Student: The target is an S24 family peptidase from Nonomuraea: MRVRVEGDSMRPALVPGDWLLVRRGAAVRPGDLVVARLPGDPDQLIVKRAQWHGEEGWWLESDNQRAGGRRDSWDFGPVDEIVGRVVLRYWPLLRRR

The starting design is an antibody Fv: VH: QVQLQQSGADLVRPGASVKLSCTASGFTLRTELLHWVKQRPEQGLEWIGRIFQYKGKTKYAPKFQDKATLTADTSSNTAYLQLSSLTSEDTAVYYCGRTITRSSWGQGTTLTVSS VL: DIVMTQSQKLMSTSVGDRVSITCKASQIVNNYVAWYQQKPGQSPKPLIYLNYNRFTGVPDRFTGSGSGTDFTLTINNVQSDDLADYFCLQVDPEYSTFGAGTKLELK

The predicted pose of the binder on its target:
Amino acid sequence: MRVRVEGDSMRPALVPGDWLLVRRGAAVRPGDLVVARLPGDPDQLIVKRAQWHGEEGWWLESDNQRAGGRRDSWDFGPVDEIVGRVVLRYWPLLRRR
Amino acid sequence: QVQLQQSGADLVRPGASVKLSCTASGFTLRTELLHWVKQRPEQGLEWIGRIFQYKGKTKYAPKFQDKATLTADTSSNTAYLQLSSLTSEDTAVYYCGRTITRSSWGQGTTLTVSS
Amino acid sequence: DIVMTQSQKLMSTSVGDRVSITCKASQIVNNYVAWYQQKPGQSPKPLIYLNYNRFTGVPDRFTGSGSGTDFTLTINNVQSDDLADYFCLQVDPEYSTFGAGTKLELK
Repeated sequence: MRVRVEGDSMRPALVPGDWLLVRRGAAVRPGDLVVARLPGDPDQLIVKRAQWHGEEGWWLESDNQRAGGRRDSWDFGPVDEIVGRVVLRYWPLLRRR
Repeated sequence: QVQLQQSGADLVRPGASVKLSCTASGFTLRTELLHWVKQRPEQGLEWIGRIFQYKGKTKYAPKFQDKATLTADTSSNTAYLQLSSLTSEDTAVYYCGRTITRSSWGQGTTLTVSS
Repeated sequence: DIVMTQSQKLMSTSVGDRVSITCKASQIVNNYVAWYQQKPGQSPKPLIYLNYNRFTGVPDRFTGSGSGTDFTLTINNVQSDDLADYFCLQVDPEYSTFGAGTKLELK
């Protein structure tokens, strides 16, 4: 599954326009980048960092806590469904500085 | 503008129950965590618990497990803290807040439990 | 349960000073520490989240530091408006705990 990054919530690791390869149903470990559905808007996909797994699911965090409009587990709590794990940022190949 | 408006001060007798309210404006409470905090006079802050209305999930500090009940009403964008079997130890200011990492707290509700 | 200990209950300072308020966790909490300011008759005001990040509108003279179990809120160039109670907070997704607070007052 391919996903394009929008917004600034995962800076500096991911920036708007990055293309990600996502493995659906992959095993998730703490520190992995993952794709999940936004609570209350299941058609909207979000990319977050899976920090730890508790009784109610994965705690997901934005890497950039200063980004406007960010939503993560600090807003909606842990999530029990992960769409997939990000396995590769394949585009662009080299980022300009 | 994001705001949390709490219900007014209340004076209740020991043994009674009370239901304190917290109404959100500028955001939808259904898909946001809401926390409740207790502060007794001249004392520190105590975390009571939190509610995530969208999934119907609540968490409580062990001290409040049998004292507090968190609920919410999606249609009125309002959360509730119910306190049961009131004693003088429940005399405090009660705050609601969006998340611990955000700057959205209510003004507080003063509860006085007196004979 | 994680206990947050603020060993300094009262600190006296002067305008223009640098003040360091300490907080110790009973176990490793990584960077899941926040700092709150509270003035009499007011709601708690957040200052620092995730140990290092200032909330919007918080002056850069407020800084968080530390790691593991030992955390510090530093106030550079103290202003009279900074005289308040300061609380550290550990944020556990299961539950959260506050320190007992440190009161900052003028000499």

How does it sit?

Tutor: The structures are predicted, and every outcome comes from comparing modelled interfaces, not from measurement. H: and L: mark heavy and light chain residues, numbered sequentially along each chain; target residues have no prefix.

Both chains gather around W74, in a short target helix where H:L33 makes a backbone-to-backbone hydrogen bond with D75. L:P93 rests against W52 and W59, while H:E32, H:R50 and H:R102 form salt bridges with R71, E56 and D75, respectively.

Student: What does H:T31E do in CDR-H1?

Tutor: It gives a poorer predicted binder. H:T31 has a backbone hydrogen bond with R71, but the glutamate candidate cannot be placed reliably, so its contacts offer no explanation.

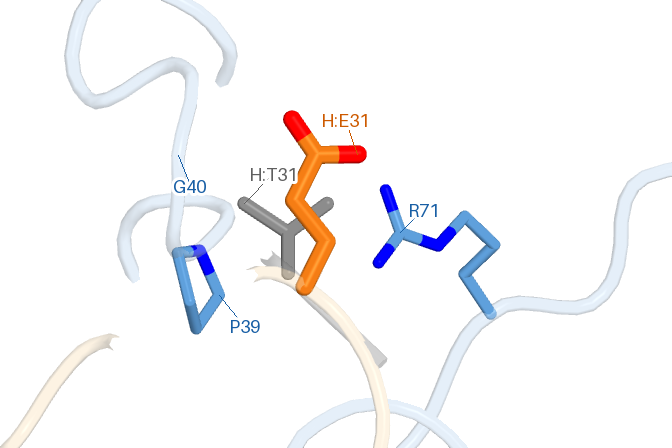
H:T31E is shown near P39, G40 and R71, with the old side chain gray, the new one orange and target residues blue. Only one of the repeated predictions is pictured each time, with dashes for its possible hydrogen bonds; the discussion ignores those that don't recur across predictions.

Student: And H:R30K/H:L33F/H:T101N/L:P93R?

Tutor: This is also a poorer predicted binder. It replaces H:L33 and H:T101 against the helix and L:P93 against the tryptophan pair. With no dependable pose, the cause stays open.

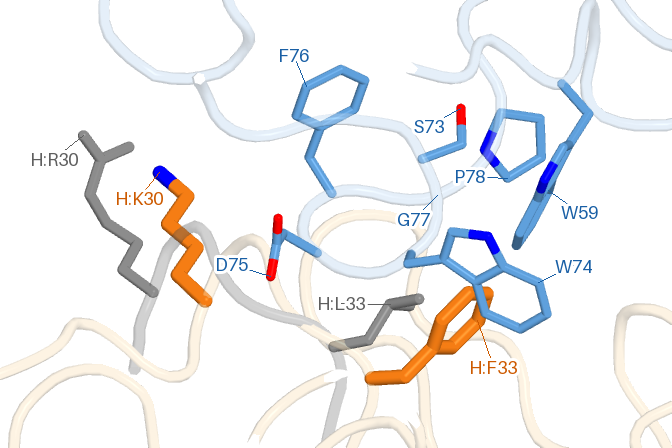
H:L33F and H:R30K are shown with W59 and the S73 to P78 stretch.

Student: What about H:L33I alone?

Tutor: Again a poorer predicted binder, with an uncertain pose. Leucine lies against D75, F76 and G77. Isoleucine is equally large but branches nearer the backbone, which may disturb the hydrogen bond to D75.

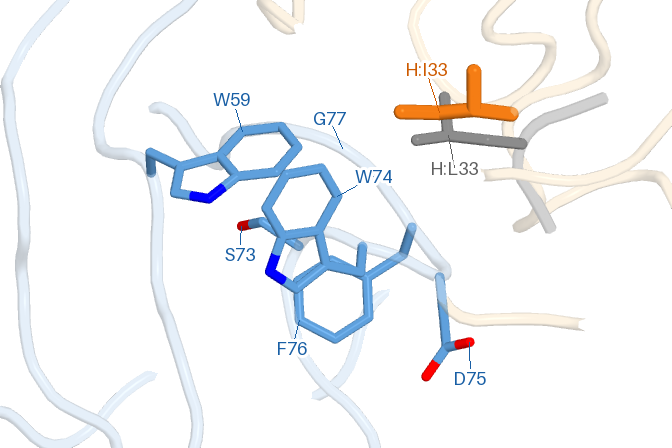
H:L33I is shown beside W59, D75, F76 and G77.

Student: How does L:Y32H/L:V91L fare, in CDR-L1 and CDR-L3?

Tutor: It is a better predicted binder and becomes the working design. Histidine keeps tyrosine's hydrogen bond to E61, and both positions still touch W74. The longer leucine may fit that ring better, though neither mutation is isolated.

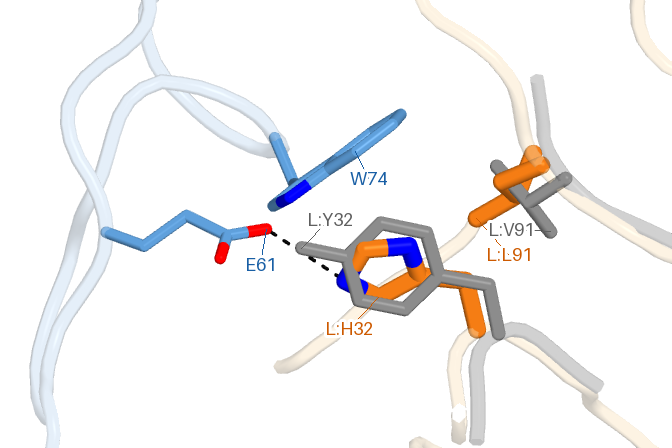
L:Y32H/L:V91L is shown with E61 and W74, the old binder superimposed on the new pose.

Student: What happens with H:E32Y in CDR-H1?

Tutor: It makes a better predicted binder and is carried forward. A salt bridge to R71 gives way to packing against R71 and D75, and the pose shifts. A neutral ring plausibly suits this mixed-charge patch, where glutamate attracts one residue but can repel the other.

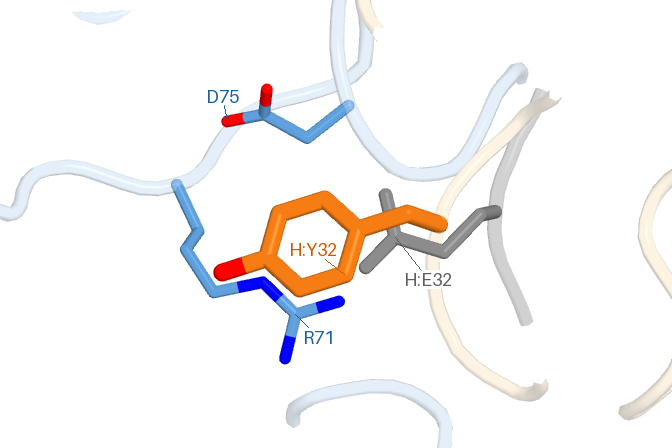
H:E32Y is shown beside R71 and D75.

Student: And H:F52L/H:R102L/L:Y49N/L:P93D?

Tutor: That candidate is a poorer predicted binder. H:R102L removes CDR-H3 salt bridges to D72 and D75, H:F52L loses P39, and L:P93D loses W52 while putting a charge against W59. L:N49 still hydrogen-bonds to Q65. Any of the losses could contribute.

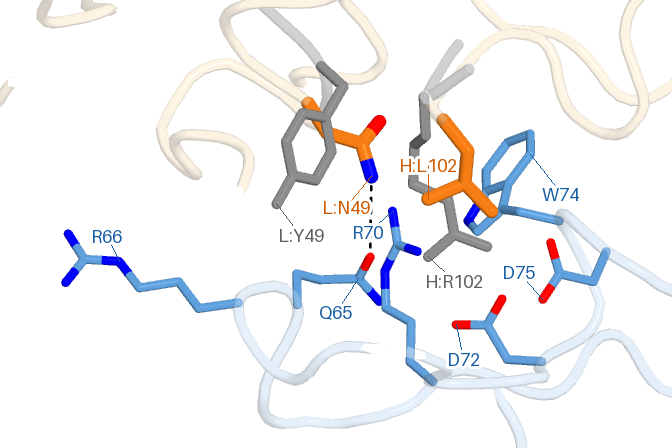
H:R102L and L:Y49N are shown with Q65, R70, D72 and D75.

Student: What about the framework mutation L:Y49R?

Tutor: It is a comparable predicted binder, so tyrosine stays. Arginine also bonds to Q65 and adds packing on W74, but H:R102 loses contact with W74 and R70. The changes may offset each other.

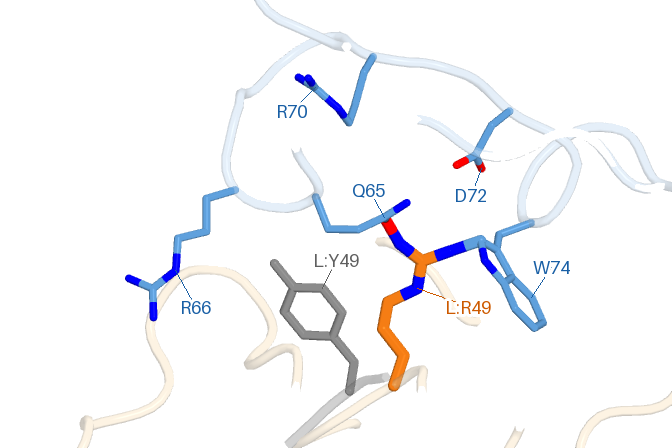
L:Y49R is shown near Q65, R70 and W74.

Student: What does the reversion L:H32Y do?

Tutor: Predicted binding is about the same, and histidine remains. Either ring bonds to E61 and touches W74. This hints that L:V91L mattered more in the earlier pair, although the background has since changed.

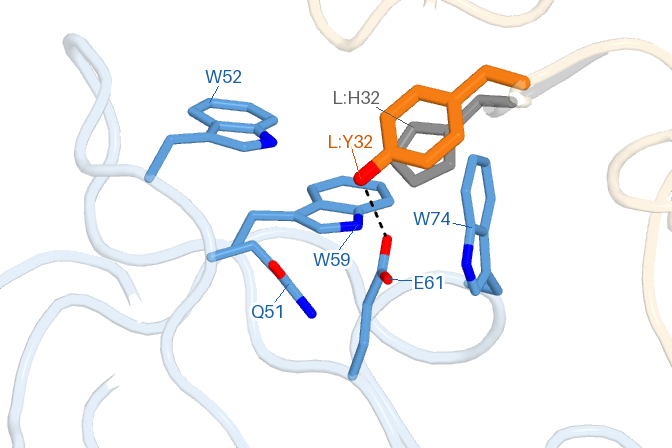
L:H32Y is shown with W52, E61 and W74.

Student: How about H:R30L/H:F52V/H:T99I/L:L91Y?

Tutor: This is a better predicted binder, and all four enter the working design. H:V52 keeps F76 but loses P39, H:I99 gives up threonine's contacts with W74 and D75, and H:L30 has no lasting partner. L:Y91 stays on W74, while H:L33 trades packing on D75 and F76 for W59 and W74. That repacking might help, but the contacts do not clearly explain the gain.

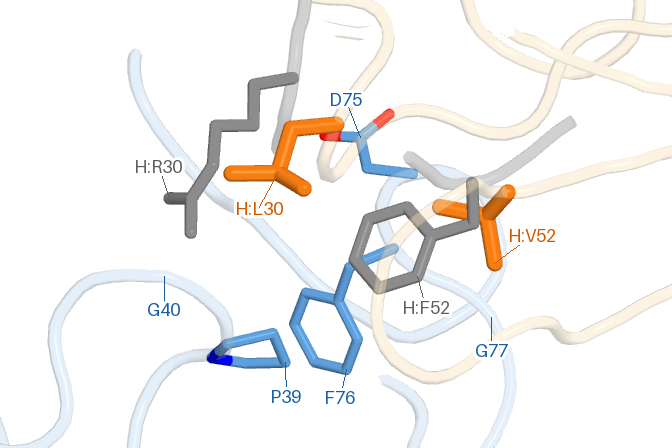
H:F52V and H:R30L are shown with P39, G40 and F76.

Student: And H:L33M/H:T101I/H:R102H/L:L50I?

Tutor: It is an equivalent predicted binder and is not adopted. Methionine preserves the backbone bond to D75 and the packing on W59 and W74. H:H102 holds D75 by a hydrogen bond instead of a salt bridge, H:I101 exchanges a bond to R70 for packing on Q65 and W74, and L:I50 still meets Q65.

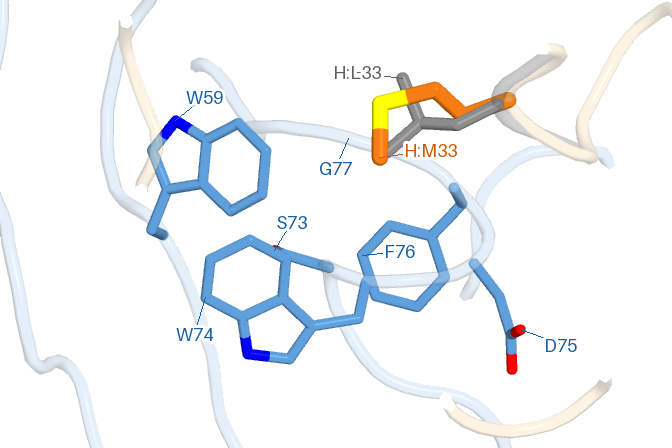
H:L33M is shown beside W59, W74 and D75.

Student: What comes of H:K55R/L:Y91L?

Tutor: A poorer predicted binder. The CDR-H2 arginine keeps lysine's salt bridge to D80, and leucine still touches W74. Elsewhere, H:L33 loses W59 and W74, and the light chain's tryptophan contacts rearrange, so the cost may be indirect.

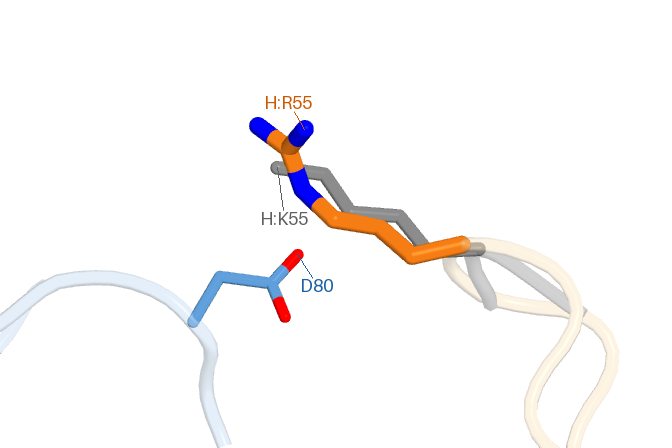
H:K55R is shown beside D80.

Student: And H:R50I/L:P93A?

Tutor: This is a far poorer predicted binder, with no trustworthy pose. Isoleucine cannot replace the CDR-H2 salt bridge to E56, and alanine offers less surface than proline to W52, W59 and W74. Either could be responsible.

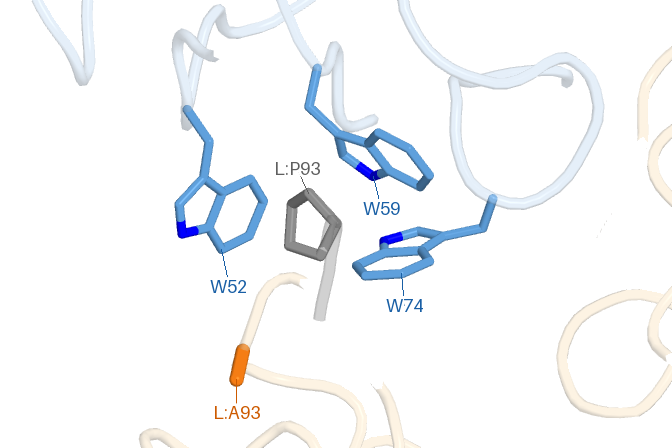
L:P93A is shown with W52, W59 and W74, the candidate superimposed on the earlier design's pose.

Student: What about H:T101N/L:H32F/L:N53P/L:D92W?

Tutor: It too is a much poorer predicted binder. H:N101 adds hydrogen bonds to D72 and D75, but L:F32 cannot bond to E61, and L:P53 in CDR-L2 loses the bond to R66. L:W92 only grazes W52. The light chain's polar losses may outweigh the gains.

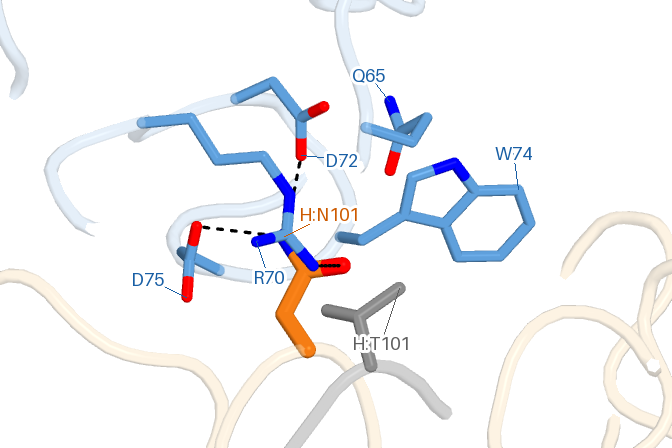
H:T101N is shown among R70, D72, W74 and D75.

Student: How does H:T31Y/H:Y54H/L:N53R/L:P93R compare?

Tutor: It is a far poorer predicted binder. H:Y31 loses threonine's bonds to R71, L:R53 puts a positive charge beside R66, and L:R93 keeps only W52 of proline's tryptophan partners. A new bond from H:H54 to the F76 backbone apparently cannot compensate.

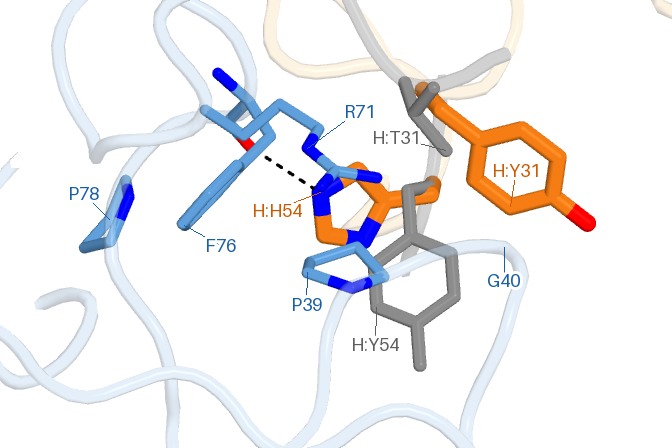
H:T31Y and H:Y54H are shown with P39, G40, R71 and F76.

Student: And H:Y32F/H:V52P/H:Y54F/L:D92A?

Tutor: A much poorer predicted binder results. H:F32 loses R71 and H:P52 leaves F76, while H:F54 keeps P39 and L:A92 stays peripheral. H:Q53 now meets F76 and G77, suggesting that proline reshapes CDR-H2, though its effect is not isolated.

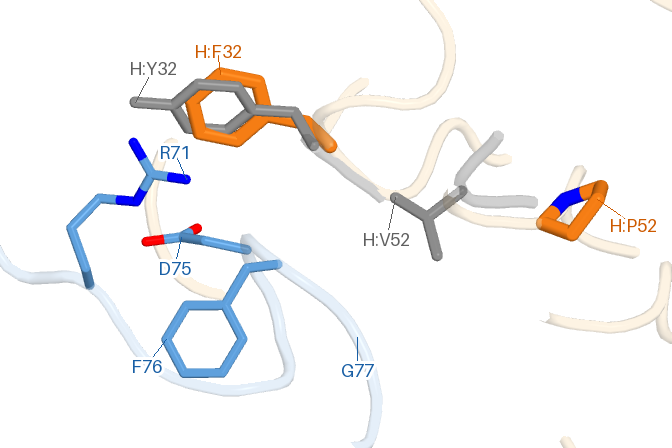
H:Y32F and H:V52P are shown with R71, D75, F76 and G77.

Student: What does H:K57D/L:P93I do?

Tutor: It gives a far poorer predicted binder whose placement is unresolved. H:K57, in CDR-H2, lies along E56 and P78 and forms a salt bridge with D80, so aspartate there could be repelled. Replacing proline against the tryptophans may also cost.

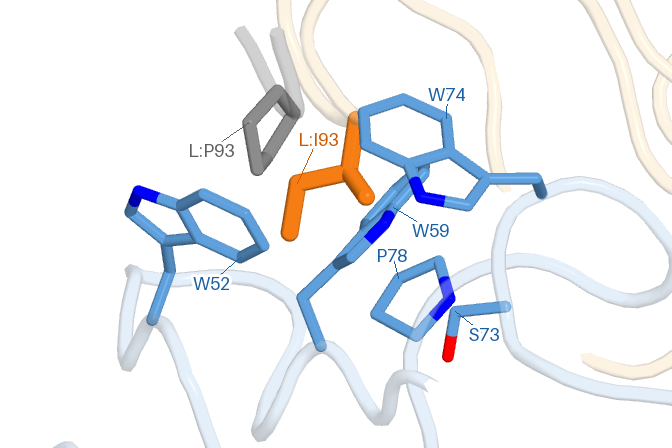
L:P93I is shown with W52, W59 and W74, the candidate overlaid on the earlier design's pose.

Student: And H:K55R/H:K57L/H:I100S/L:Y91L?

Tutor: This is a better predicted binder and becomes the working design. H:L57 keeps lysine's packing on E56 and P78 without its polar bonds, while H:R55 holds D80 and bonds to the E56 and P78 backbones. In CDR-H3, H:S100 retains W74 and adds a hydrogen bond to D75; L:L91 stays on W74. Since H:K55R/L:Y91L alone fares worse, the gain seems to require H:K57L, H:I100S or both.

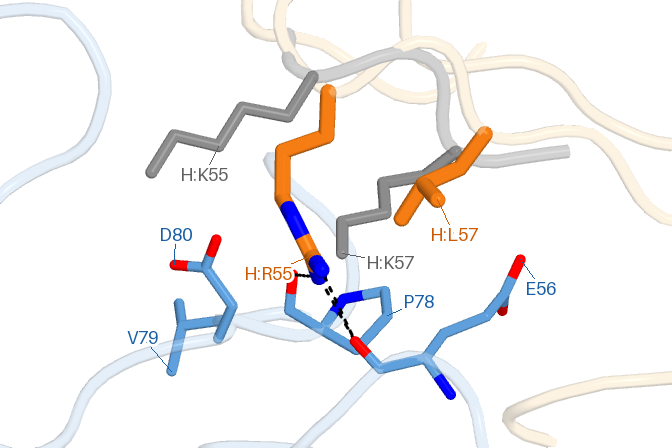
H:K55R and H:K57L are shown with E56, P78, V79 and D80.

Student: What about H:L57Q?

Tutor: That makes a much poorer predicted binder, so leucine stays. Glutamine still touches E56 but loses P78. Leucine and lysine both reach that proline, suggesting that this position needs enough hydrocarbon surface to cover its ring.

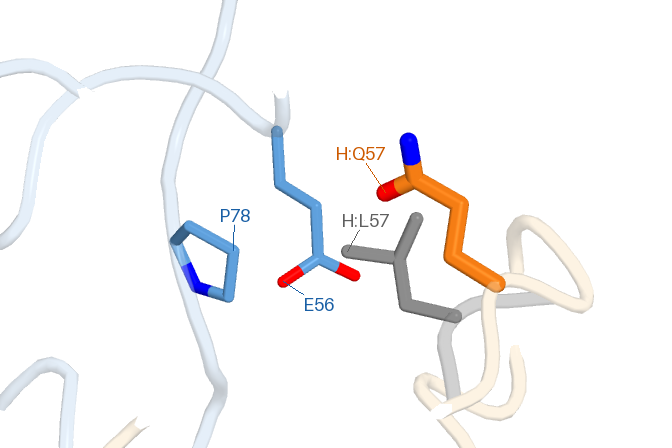
H:L57Q is shown beside E56 and P78.

Student: Which design comes out best overall?

Tutor: The one carrying H:R30L/H:E32Y/H:F52V/H:K55R/H:K57L/H:T99I/H:I100S/L:Y32H/L:V91L, a far better predicted binder than the start, with a confidently modelled interface. Its sequence is: VH: QVQLQQSGADLVRPGASVKLSCTASGFTLLTYLLHWVKQRPEQGLEWIGRIVQYRGLTKYAPKFQDKATLTADTSSNTAYLQLSSLTSEDTAVYYCGRISTRSSWGQGTTLTVSS VL: DIVMTQSQKLMSTSVGDRVSITCKASQIVNNHVAWYQQKPGQSPKPLIYLNYNRFTGVPDRFTGSGSGTDFTLTINNVQSDDLADYFCLQLDPEYSTFGAGTKLELK

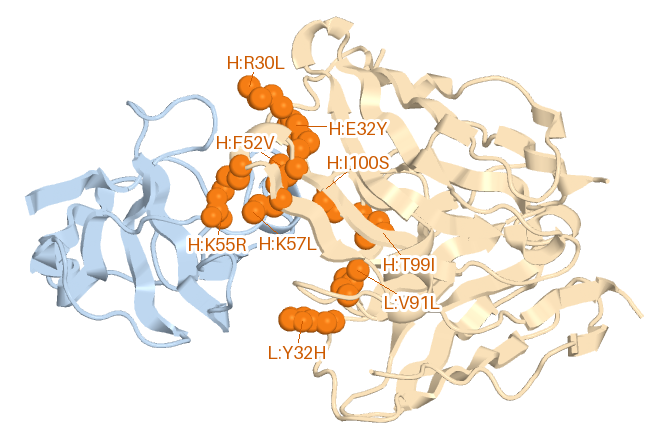
The final complex is shown with the target pale blue, the binder pale orange and side chains that differ from the start as orange spheres.

Student: So what does this target want from a binder?

Tutor: The predictions favor nonpolar packing on its tryptophans and hydrogen-bond donors around D75. L:L91 covers W74, H:S100 and H:R102 engage D75, and H:L33 touches W59 while bonding to the D75 backbone. Single mutations give the clearest preferences: tyrosine over glutamate at H:32, against R71 and D75, and leucine over glutamine at H:57, against P78.

Combined mutations suggest, less firmly, keeping positive side chains at H:50 and H:55 for E56 and D80, a hydrogen-bonding ring at L:32 for E61, and proline at L:93 for W52 and W59. Every candidate replacing that proline is a poorer predicted binder, though none changes it alone.

The predictions disfavor glutamate at H:31 and isoleucine at H:33, and probably also like charges facing each other, such as an acid at H:57 or arginine at L:53.